Client: The target is a C_GCAxxG_C_C family protein from Bacillota: MDKQRLIEDVRKKAEGYFQRGEFFCSEAVVHTINELLGWPYPAEIVRMASGFPIGVGKSGCLCGAVSGGVMALGMVYGRVHGEPMKEKMFPVAAALHDHIKELYKSTCCRVLVKDYEFASPERKAHCVRITGEVAAFIAQKLLEDEEIANKIKTLEEVASCKE

The starting nanobody is: QLQLVESGGGLVQAGGSMRLSCAASGTQSQYWMGWHRQAPGKQRELVARIILLSTTYDDSVKGRFTISRDNTKNTVYLQMNSLKVEDTAVYYCAAVRMYGGGFLPDVESYWGQGTQVTVSS

In silico complex, binder last:
Amino acid sequence: MDKQRLIEDVRKKAEGYFQRGEFFCSEAVVHTINELLGWPYPAEIVRMASGFPIGVGKSGCLCGAVSGGVMALGMVYGRVHGEPMKEKMFPVAAALHDHIKELYKSTCCRVLVKDYEFASPERKAHCVRITGEVAAFIAQKLLEDEEIANKIKTLEEVASCKE
Amino acid sequence: QLQLVESGGGLVQAGGSMRLSCAASGTQSQYWMGWHRQAPGKQRELVARIILLSTTYDDSVKGRFTISRDNTKNTVYLQMNSLKVEDTAVYYCAAVRMYGGGFLPDVESYWGQGTQVTVSS
Repeated sequence: MDKQRLIEDVRKKAEGYFQRGEFFCSEAVVHTINELLGWPYPAEIVRMASGFPIGVGKSGCLCGAVSGGVMALGMVYGRVHGEPMKEKMFPVAAALHDHIKELYKSTCCRVLVKDYEFASPERKAHCVRITGEVAAFIAQKLLEDEEIANKIKTLEEVASCKE
Repeated sequence: QLQLVESGGGLVQAGGSMRLSCAASGTQSQYWMGWHRQAPGKQRELVARIILLSTTYDDSVKGRFTISRDNTKNTVYLQMNSLKVEDTAVYYCAAVRMYGGGFLPDVESYWGQGTQVTVSS
């Protein structure tokens, strides 16, 4: 599988969900990454992301794309009761946060949209772009992880099976 | 209990067209889906699959076959045009996913019972 092609498909699909009004940022990221991973979780898990848009329910706090992205990273690096914290969870979550901060100078929703009128097409386009960037960054990080990339490759090979 | 229900196969003359469909039922889970075929005496081979926004086709069907899916359902279609006698095979719908409910997630795959496509010259 061409890793760069997968990353761009993830970007475009997450952007599409938000652009078409089917999902907000956090939901779009969670749903698209679930698909990239071959749906390890039921599609309904996206409902757990519905409170984060517009900086936590319109509070203007942490960007919903970033919070949804951290949830998506949890699909791979999270734990269940009785497990220790996985070594990669905090570094990869921080890397996502720091990547968005580097590109946009903040991860605070209020700051990210300060130059846009509420509900304007320009504000939506800006947040759609951020959503795509978050999804693409996560796809890149997952595909750079050899163990995860091998599992996705195995999933692809089973889907193409020549037995 | 996933059930893959294939439809649309049958007999068609060379140069003709046919549309296959496959619906996954009995579950709310979603899957990567695709089409395979097995000609008499040959191994099962990938025909087409769709992953995210990208489609993959066997070289022998490029430009003639088109895979598509319903984004809201586990339903996949195969539009077959300009059919050749060499396309005669049993066509199988396949659904795969990574089951994430355990310590080490594993690949889960399912196959339909197949639908015969026969192309006569």

Consultant: All structures and binding outcomes here are predictions, with no measured affinities behind them.

Client: Numbering sequentially along each chain, what does Leu53→Lys in CDR2 do?

Consultant: It underperforms badly in silico. Leu53 rests against target Asp9 and Lys12, its backbone hydrogen-bonding to Asp9, whereas the lysine design has no reliable pose. A positive charge beside target Lys12 may be unwelcome.

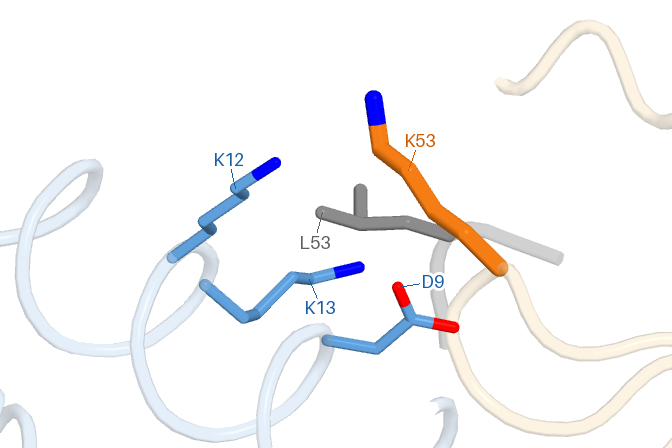
Leu53→Lys near target Asp9, Lys12 and Lys13, with the old side chain gray, the new orange and target residues blue. Each close-up shows one of several predicted models, with close polar atoms joined by dashes; the discussion ignores those that don't recur across predictions.

Client: And Ser54→Phe, next door?

Consultant: This is a far poorer predicted binder. Ser54 hydrogen-bonds to target Arg5 and Asp9. Phenylalanine removes the hydroxyl and adds bulk, which probably explains why no convincing complex forms.

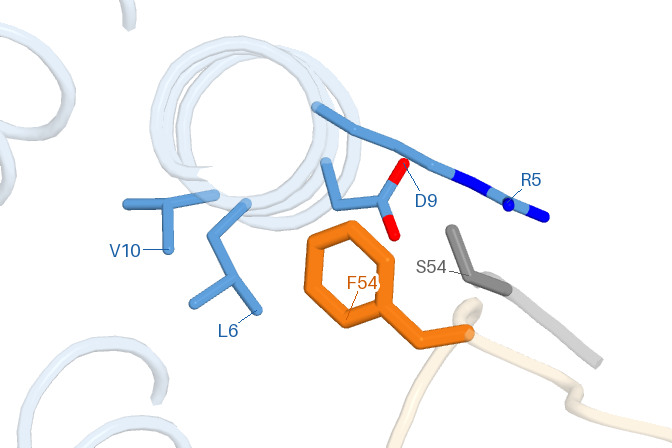
Ser54→Phe overlaid on the earlier pose, near target Arg5 and Asp9.

Client: What about Gly100→Trp/Pro105→Asp in CDR3?

Consultant: It outperforms the start in silico and becomes the incumbent. Gly100 only grazes target Pro40, while tryptophan lies against target Leu37, Pro40, Val76, Ile148 and Lys151. Position 105 loses its faint contact with target Lys151. This design alone cannot separate the edits.

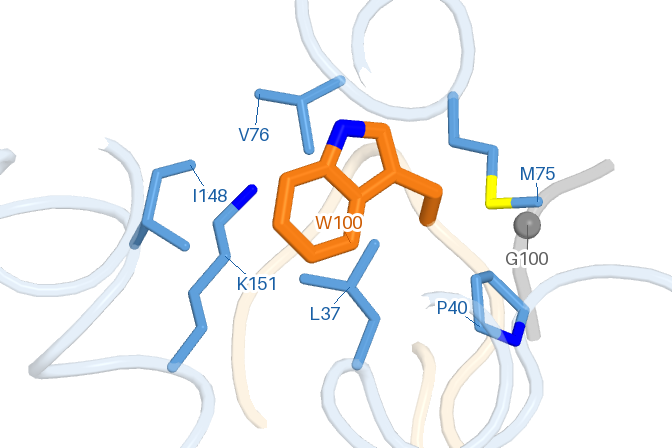
Gly100→Trp among target Leu37, Pro40, Val76, Ile148 and Lys151.

Client: How does Trp32→Lys/Trp100→Leu fare?

Consultant: Predicted binding falls far below the incumbent's, with no dependable pose. Trp32, in CDR1, hydrogen-bonds to the target's Glu35 backbone and contacts its Gly38, Leu155 and Glu156. Losing that ring may be costly, but shrinking Trp100 could also contribute.

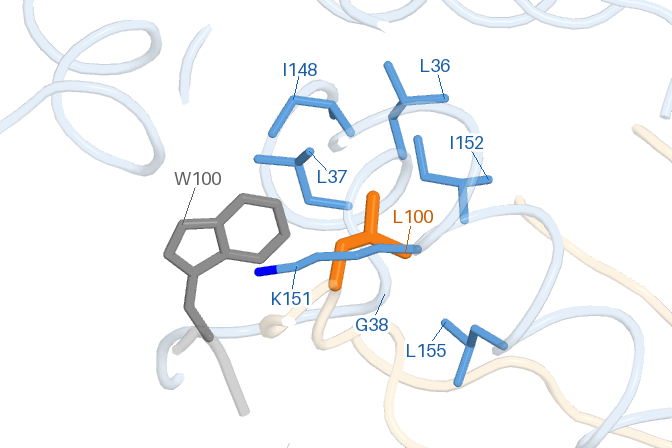
Trp100→Leu overlaid on the earlier pose, near target Leu37, Ile148 and Lys151.

Client: And Trp100→Gly alone?

Consultant: That is a better predicted binder and the new incumbent. Glycine gives up the largely hydrophobic patch and merely brushes target Pro40 and Tyr41, while binder Ser54 and Val96 gain contact with target Arg5 and Val158, respectively. The tryptophan's extensive contacts evidently bring no net benefit. Only Pro105→Asp now differs from the start, so that edit helps by itself.

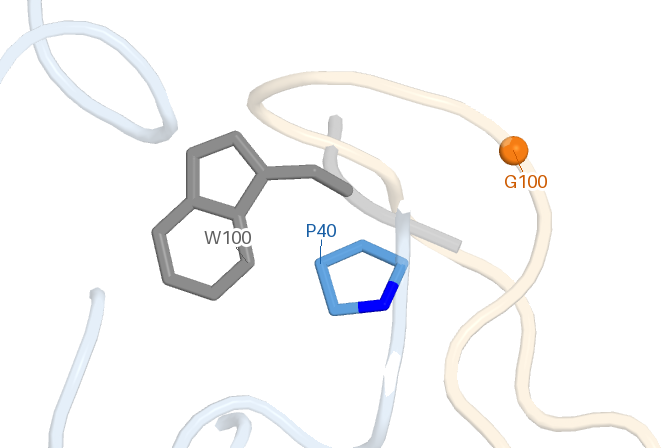
Trp100→Gly beside target Pro40, with the old binder overlaid on the new pose.

Client: What comes of Gln28→Asn/Tyr99→Thr/Ser109→Leu?

Consultant: It outperforms the incumbent in silico, and all three edits carry forward. In CDR1, Asn28 settles against target Glu44, which glutamine hardly reaches. In CDR3, Leu109 firms up a marginal contact with target Val158, a plausible hydrophobic gain. Neither residue at 99 steadily touches the target. No single edit can claim the credit.

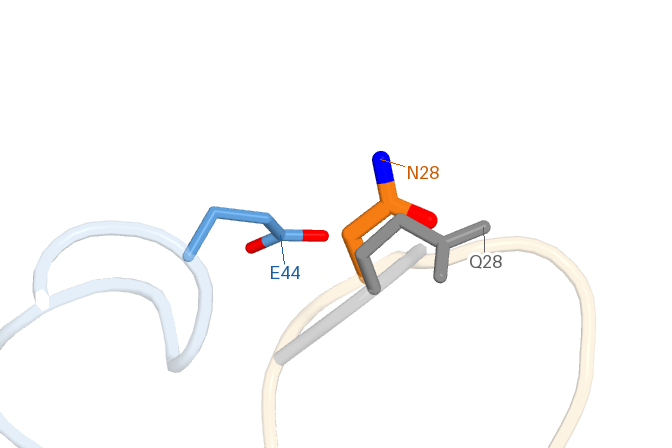
Gln28→Asn beside target Glu44.

Client: And Arg97→Met/Phe103→Ser in CDR3?

Consultant: The pair makes a better predicted binder, so both stay. Arg97's hydrogen bonds to the target backbone at Trp39 and Pro40 give way to light contacts. Phe103 leans on target Glu83, whereas serine just skims target Lys151. Binder Val107 gains contact with target Thr154, but the contacts don't readily explain the improvement.

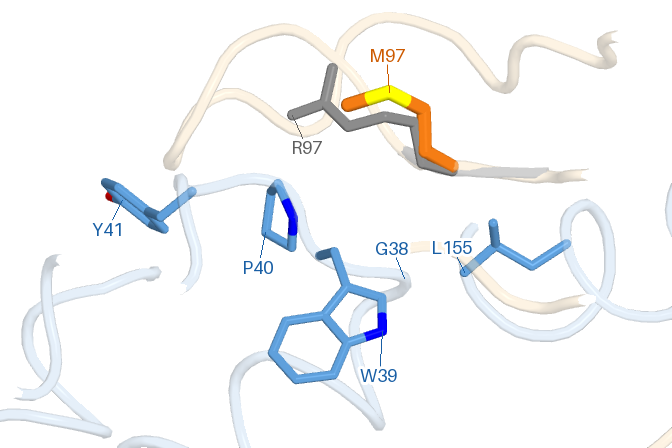
Arg97→Met near target Gly38, Trp39, Pro40 and Leu155.

Client: What happens with Leu53→Trp/Gly101→Leu?

Consultant: In silico it underperforms heavily and cannot be placed with confidence. Leu53 fits against target Asp9, Lys12 and Lys13, and Gly101 in CDR3 bonds backbone to backbone with target Pro40. Extra bulk could disrupt either site.

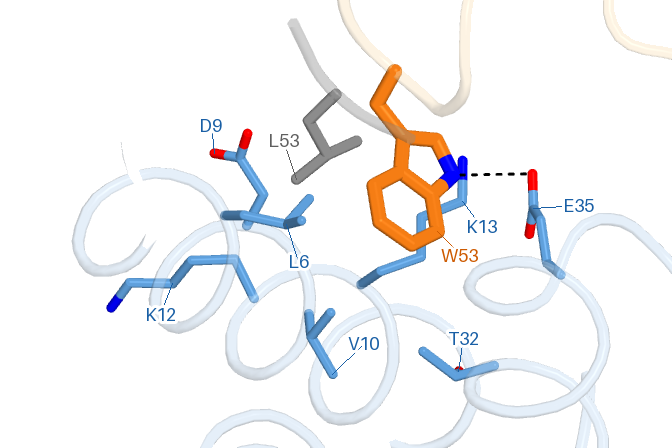
Leu53→Trp near target Asp9, Lys12 and Lys13.

Client: And Arg49→Trp/Leu52→Tyr/Asp105→Glu?

Consultant: It is a much poorer predicted binder, lacking a trustworthy pose. In the incumbent's CDR2, Arg49 hydrogen-bonds to target Glu156 and Ser160, and Leu52 nestles among target Asp9, Val10, Glu35 and Leu36. Asp105 only grazes target Lys151. Crowding by the aromatic rings is plausible, though unproven.

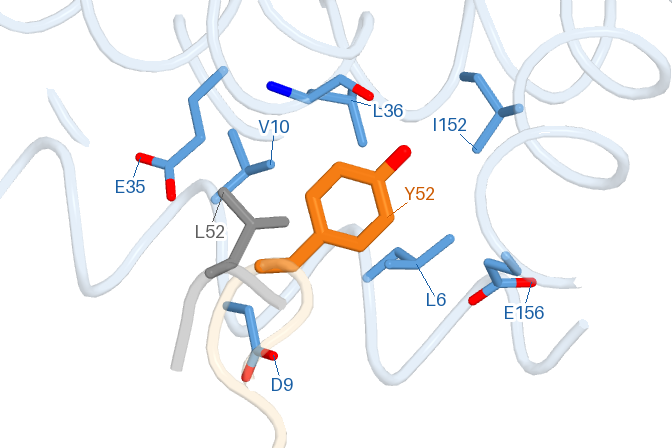
Leu52→Tyr overlaid on the earlier pose, among target Asp9, Val10, Glu35 and Leu36.

Client: What does Tyr31→Pro in CDR1 do?

Consultant: It outperforms the incumbent in silico and replaces it. Both residues make only glancing contact with target Trp39, but the neighbours change. Binder Ser29 takes over Gln30's packing against that tryptophan, and Gln30 hydrogen-bonds to target Tyr17 and His31, although binder Trp32 loses its bond to target Glu35. Proline restricts the backbone, so it may favor a better-fitting loop shape.

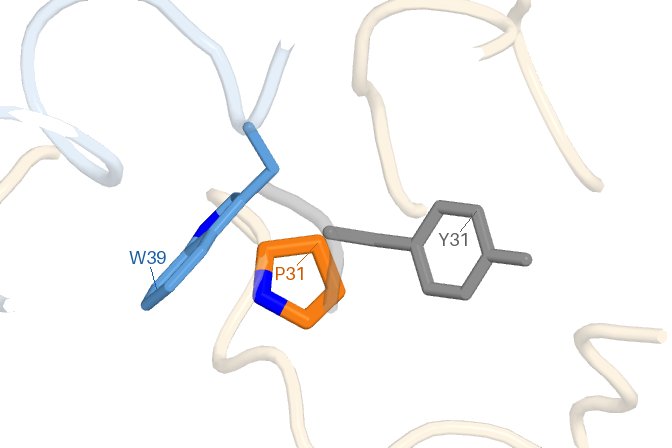
Tyr31→Pro beside target Trp39.

Client: How about Leu53→Lys/Met98→Glu/Ser103→Phe?

Consultant: A far poorer predicted binder results, with no credible pose. Lysine again replaces Leu53 beside the target's lysines. Glutamate puts a charge where Met98, in CDR3, lies along target Gly38, Trp39 and Pro40. Either could hurt, as could enlarging Ser103, which scarcely meets target Pro40.

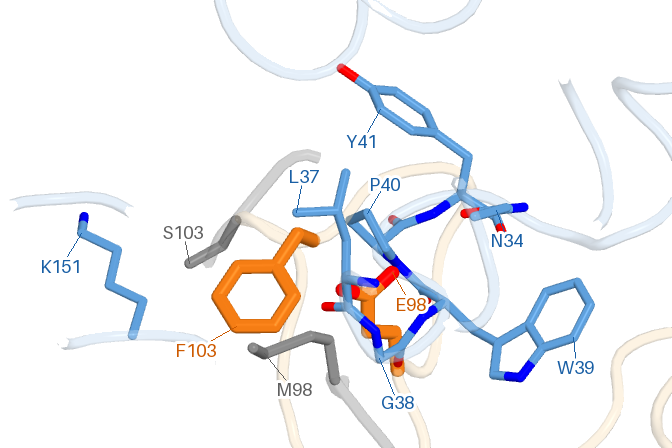
Met98→Glu/Ser103→Phe overlaid on the earlier pose, near target Gly38, Trp39, Pro40 and Lys151.

Client: And Met98→Trp/Gly101→Leu/Val107→Leu, all in CDR3?

Consultant: This underperforms by a wide margin in silico. Trp98 keeps the backbone bond to target Gly38 and adds a bond to target Leu37, while Leu107 extends to target Thr154. However, Leu101 trades glycine's backbone bond with target Pro40 for contact with target Pro42. That loss, or the combined bulk, may outweigh the additions.

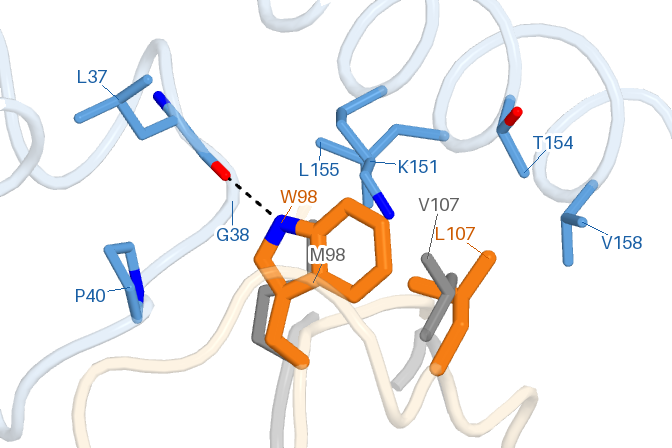
Met98→Trp/Val107→Leu near target Leu37, Gly38, Thr154, Leu155 and Val158.

Client: Where does Ile51→Gln/Val107→Met land?

Consultant: Far behind the incumbent in predicted binding. Gln51, in CDR2, adds a hydrogen bond to target Glu156, which isoleucine simply rests against. Met107 reaches target Thr154 as well as Leu155 and Val158. Meanwhile binder Gln30 loses its bonds to target Tyr17 and His31, so local gains may come at CDR1's expense.

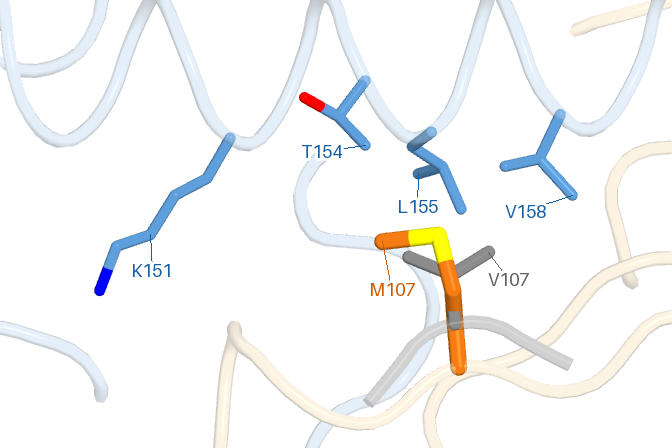
Val107→Met near target Thr154, Leu155 and Val158.

Client: And Asp105→Glu/Leu109→Gln?

Consultant: It underperforms in silico. In this incumbent Asp105 forms a salt bridge with target Lys151, which the longer glutamate fails to keep. Gln109 stays against target Val158 and bonds to its backbone, but is more polar than leucine. Either change could account for the decline.

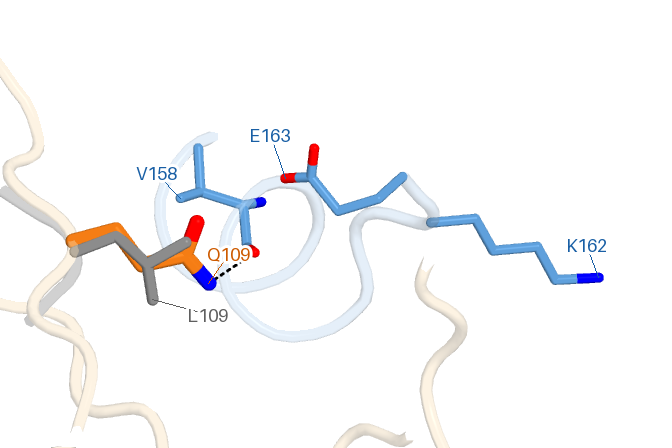
Leu109→Gln near target Val158, Lys162 and Glu163.

Client: What about Gln30→Pro?

Consultant: That edit alone makes a far poorer predicted binder. Gln30 bonds to target Tyr17 and His31 through its side chain, and to target Trp39 through its backbone. Proline cannot donate hydrogen bonds and retains just a trace of contact with Trp39. Binder Asn28 also loses target Glu44, suggesting a wider disturbance of CDR1.

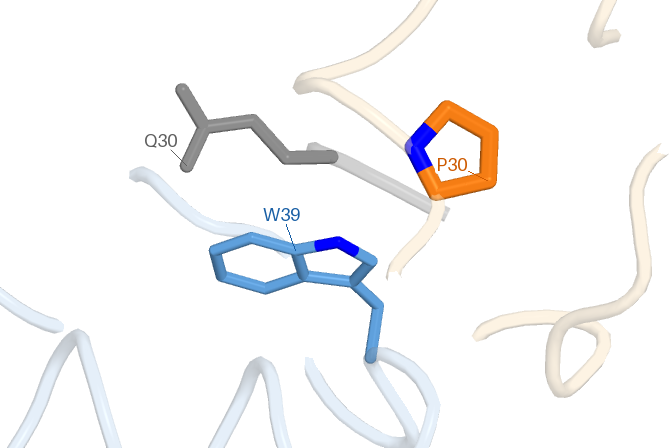
Gln30→Pro beside target Trp39, with the old binder overlaid on the new pose.

Client: How does Ile51→Leu/Leu104→Ile compare?

Consultant: It underperforms severely in silico. Position 51 still meets target Glu156, but position 104 in CDR3 loses target Leu37 while keeping Pro40 and Lys151. Binder Leu52 also slips off target Leu6 and Val10. These residues are isomers, so branching seems to matter at one or both positions.

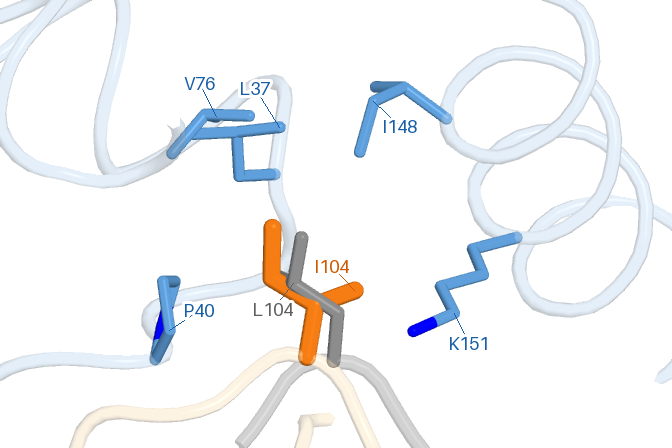
Leu104→Ile near target Leu37, Pro40 and Lys151.

Client: And Asn28→Lys/Arg49→Thr?

Consultant: It roughly ties in silico, so the incumbent stays. Lys28 touches target Glu44 without asparagine's hydrogen bond. Thr49 gives up arginine's salt bridge to target Glu156 and its hydrogen bonds to that residue and target Ser160. Those interactions may be dispensable, or the edits may offset each other; the contacts don't explain the tie.

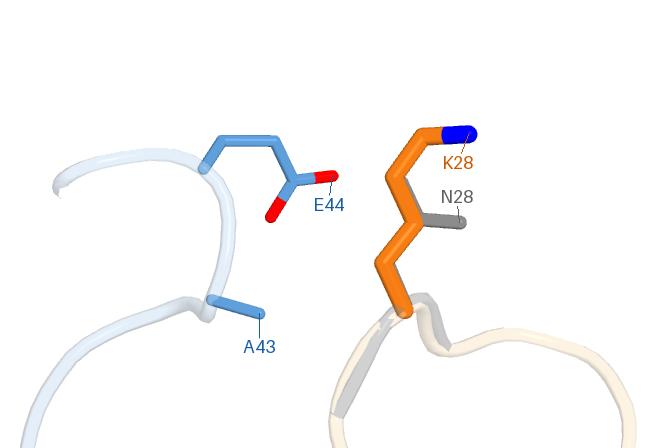
Asn28→Lys near target Ala43 and Glu44.

Client: What does Leu52→Val/Gly100→Arg give?

Consultant: A poorer predicted binder. Val52 keeps target Leu6, Asp9 and Val10 but exchanges Glu35 for Lys13. Arg100 leans on target Pro42, whereas glycine only brushes Pro40. A shorter reach at 52 or lost flexibility at 100 could be responsible.

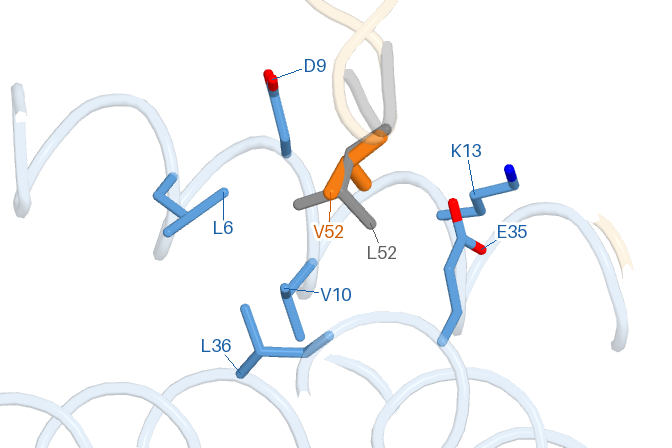
Leu52→Val among target Leu6, Asp9, Val10, Lys13 and Glu35.

Client: Which design ranks highest overall?

Consultant: The incumbent carrying Gln28→Asn/Tyr31→Pro/Arg97→Met/Tyr99→Thr/Phe103→Ser/Pro105→Asp/Ser109→Leu. It is a far better predicted binder than the start, with a confidently modelled interface.

Its sequence is: QLQLVESGGGLVQAGGSMRLSCAASGTNSQPWMGWHRQAPGKQRELVARIILLSTTYDDSVKGRFTISRDNTKNTVYLQMNSLKVEDTAVYYCAAVMMTGGGSLDDVELYWGQGTQVTVSS

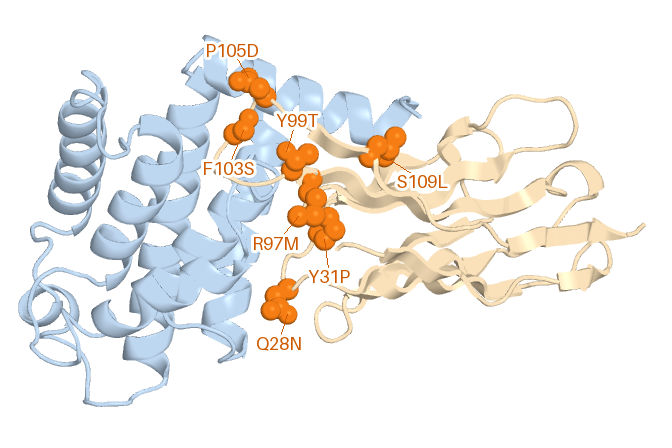
The final complex, with the target pale blue, the binder pale orange and side chains differing from the start as orange spheres.

Client: So what does this target want from a binder?

Consultant: In CDR1, the predictions favor Gln30 bonding to target Tyr17 and His31, with proline at 31 and Trp32 spanning target Glu35 and Leu155. In CDR2, they favor leucines at 52 and 53 and a small, polar Ser54 around target Asp9.

In CDR3, the preferred design lays Met98 and the backbones of Gly101 and Gly102 along the target's Gly38–Pro40 loop. Leu104 meets target Leu37, Asp105 pairs with target Lys151, and hydrophobic Val96, Val107 and Leu109 cover the helix around target Val158.

The predictions argue against lysine at 53, phenylalanine at 54 and proline at 30, and prefer glycine to tryptophan at 100. Enlarging 101 or 107 or altering 51 also looks risky, though that evidence comes only from combined edits. Overall, they favor preserving loop shape and fit over adding contacts with bigger side chains.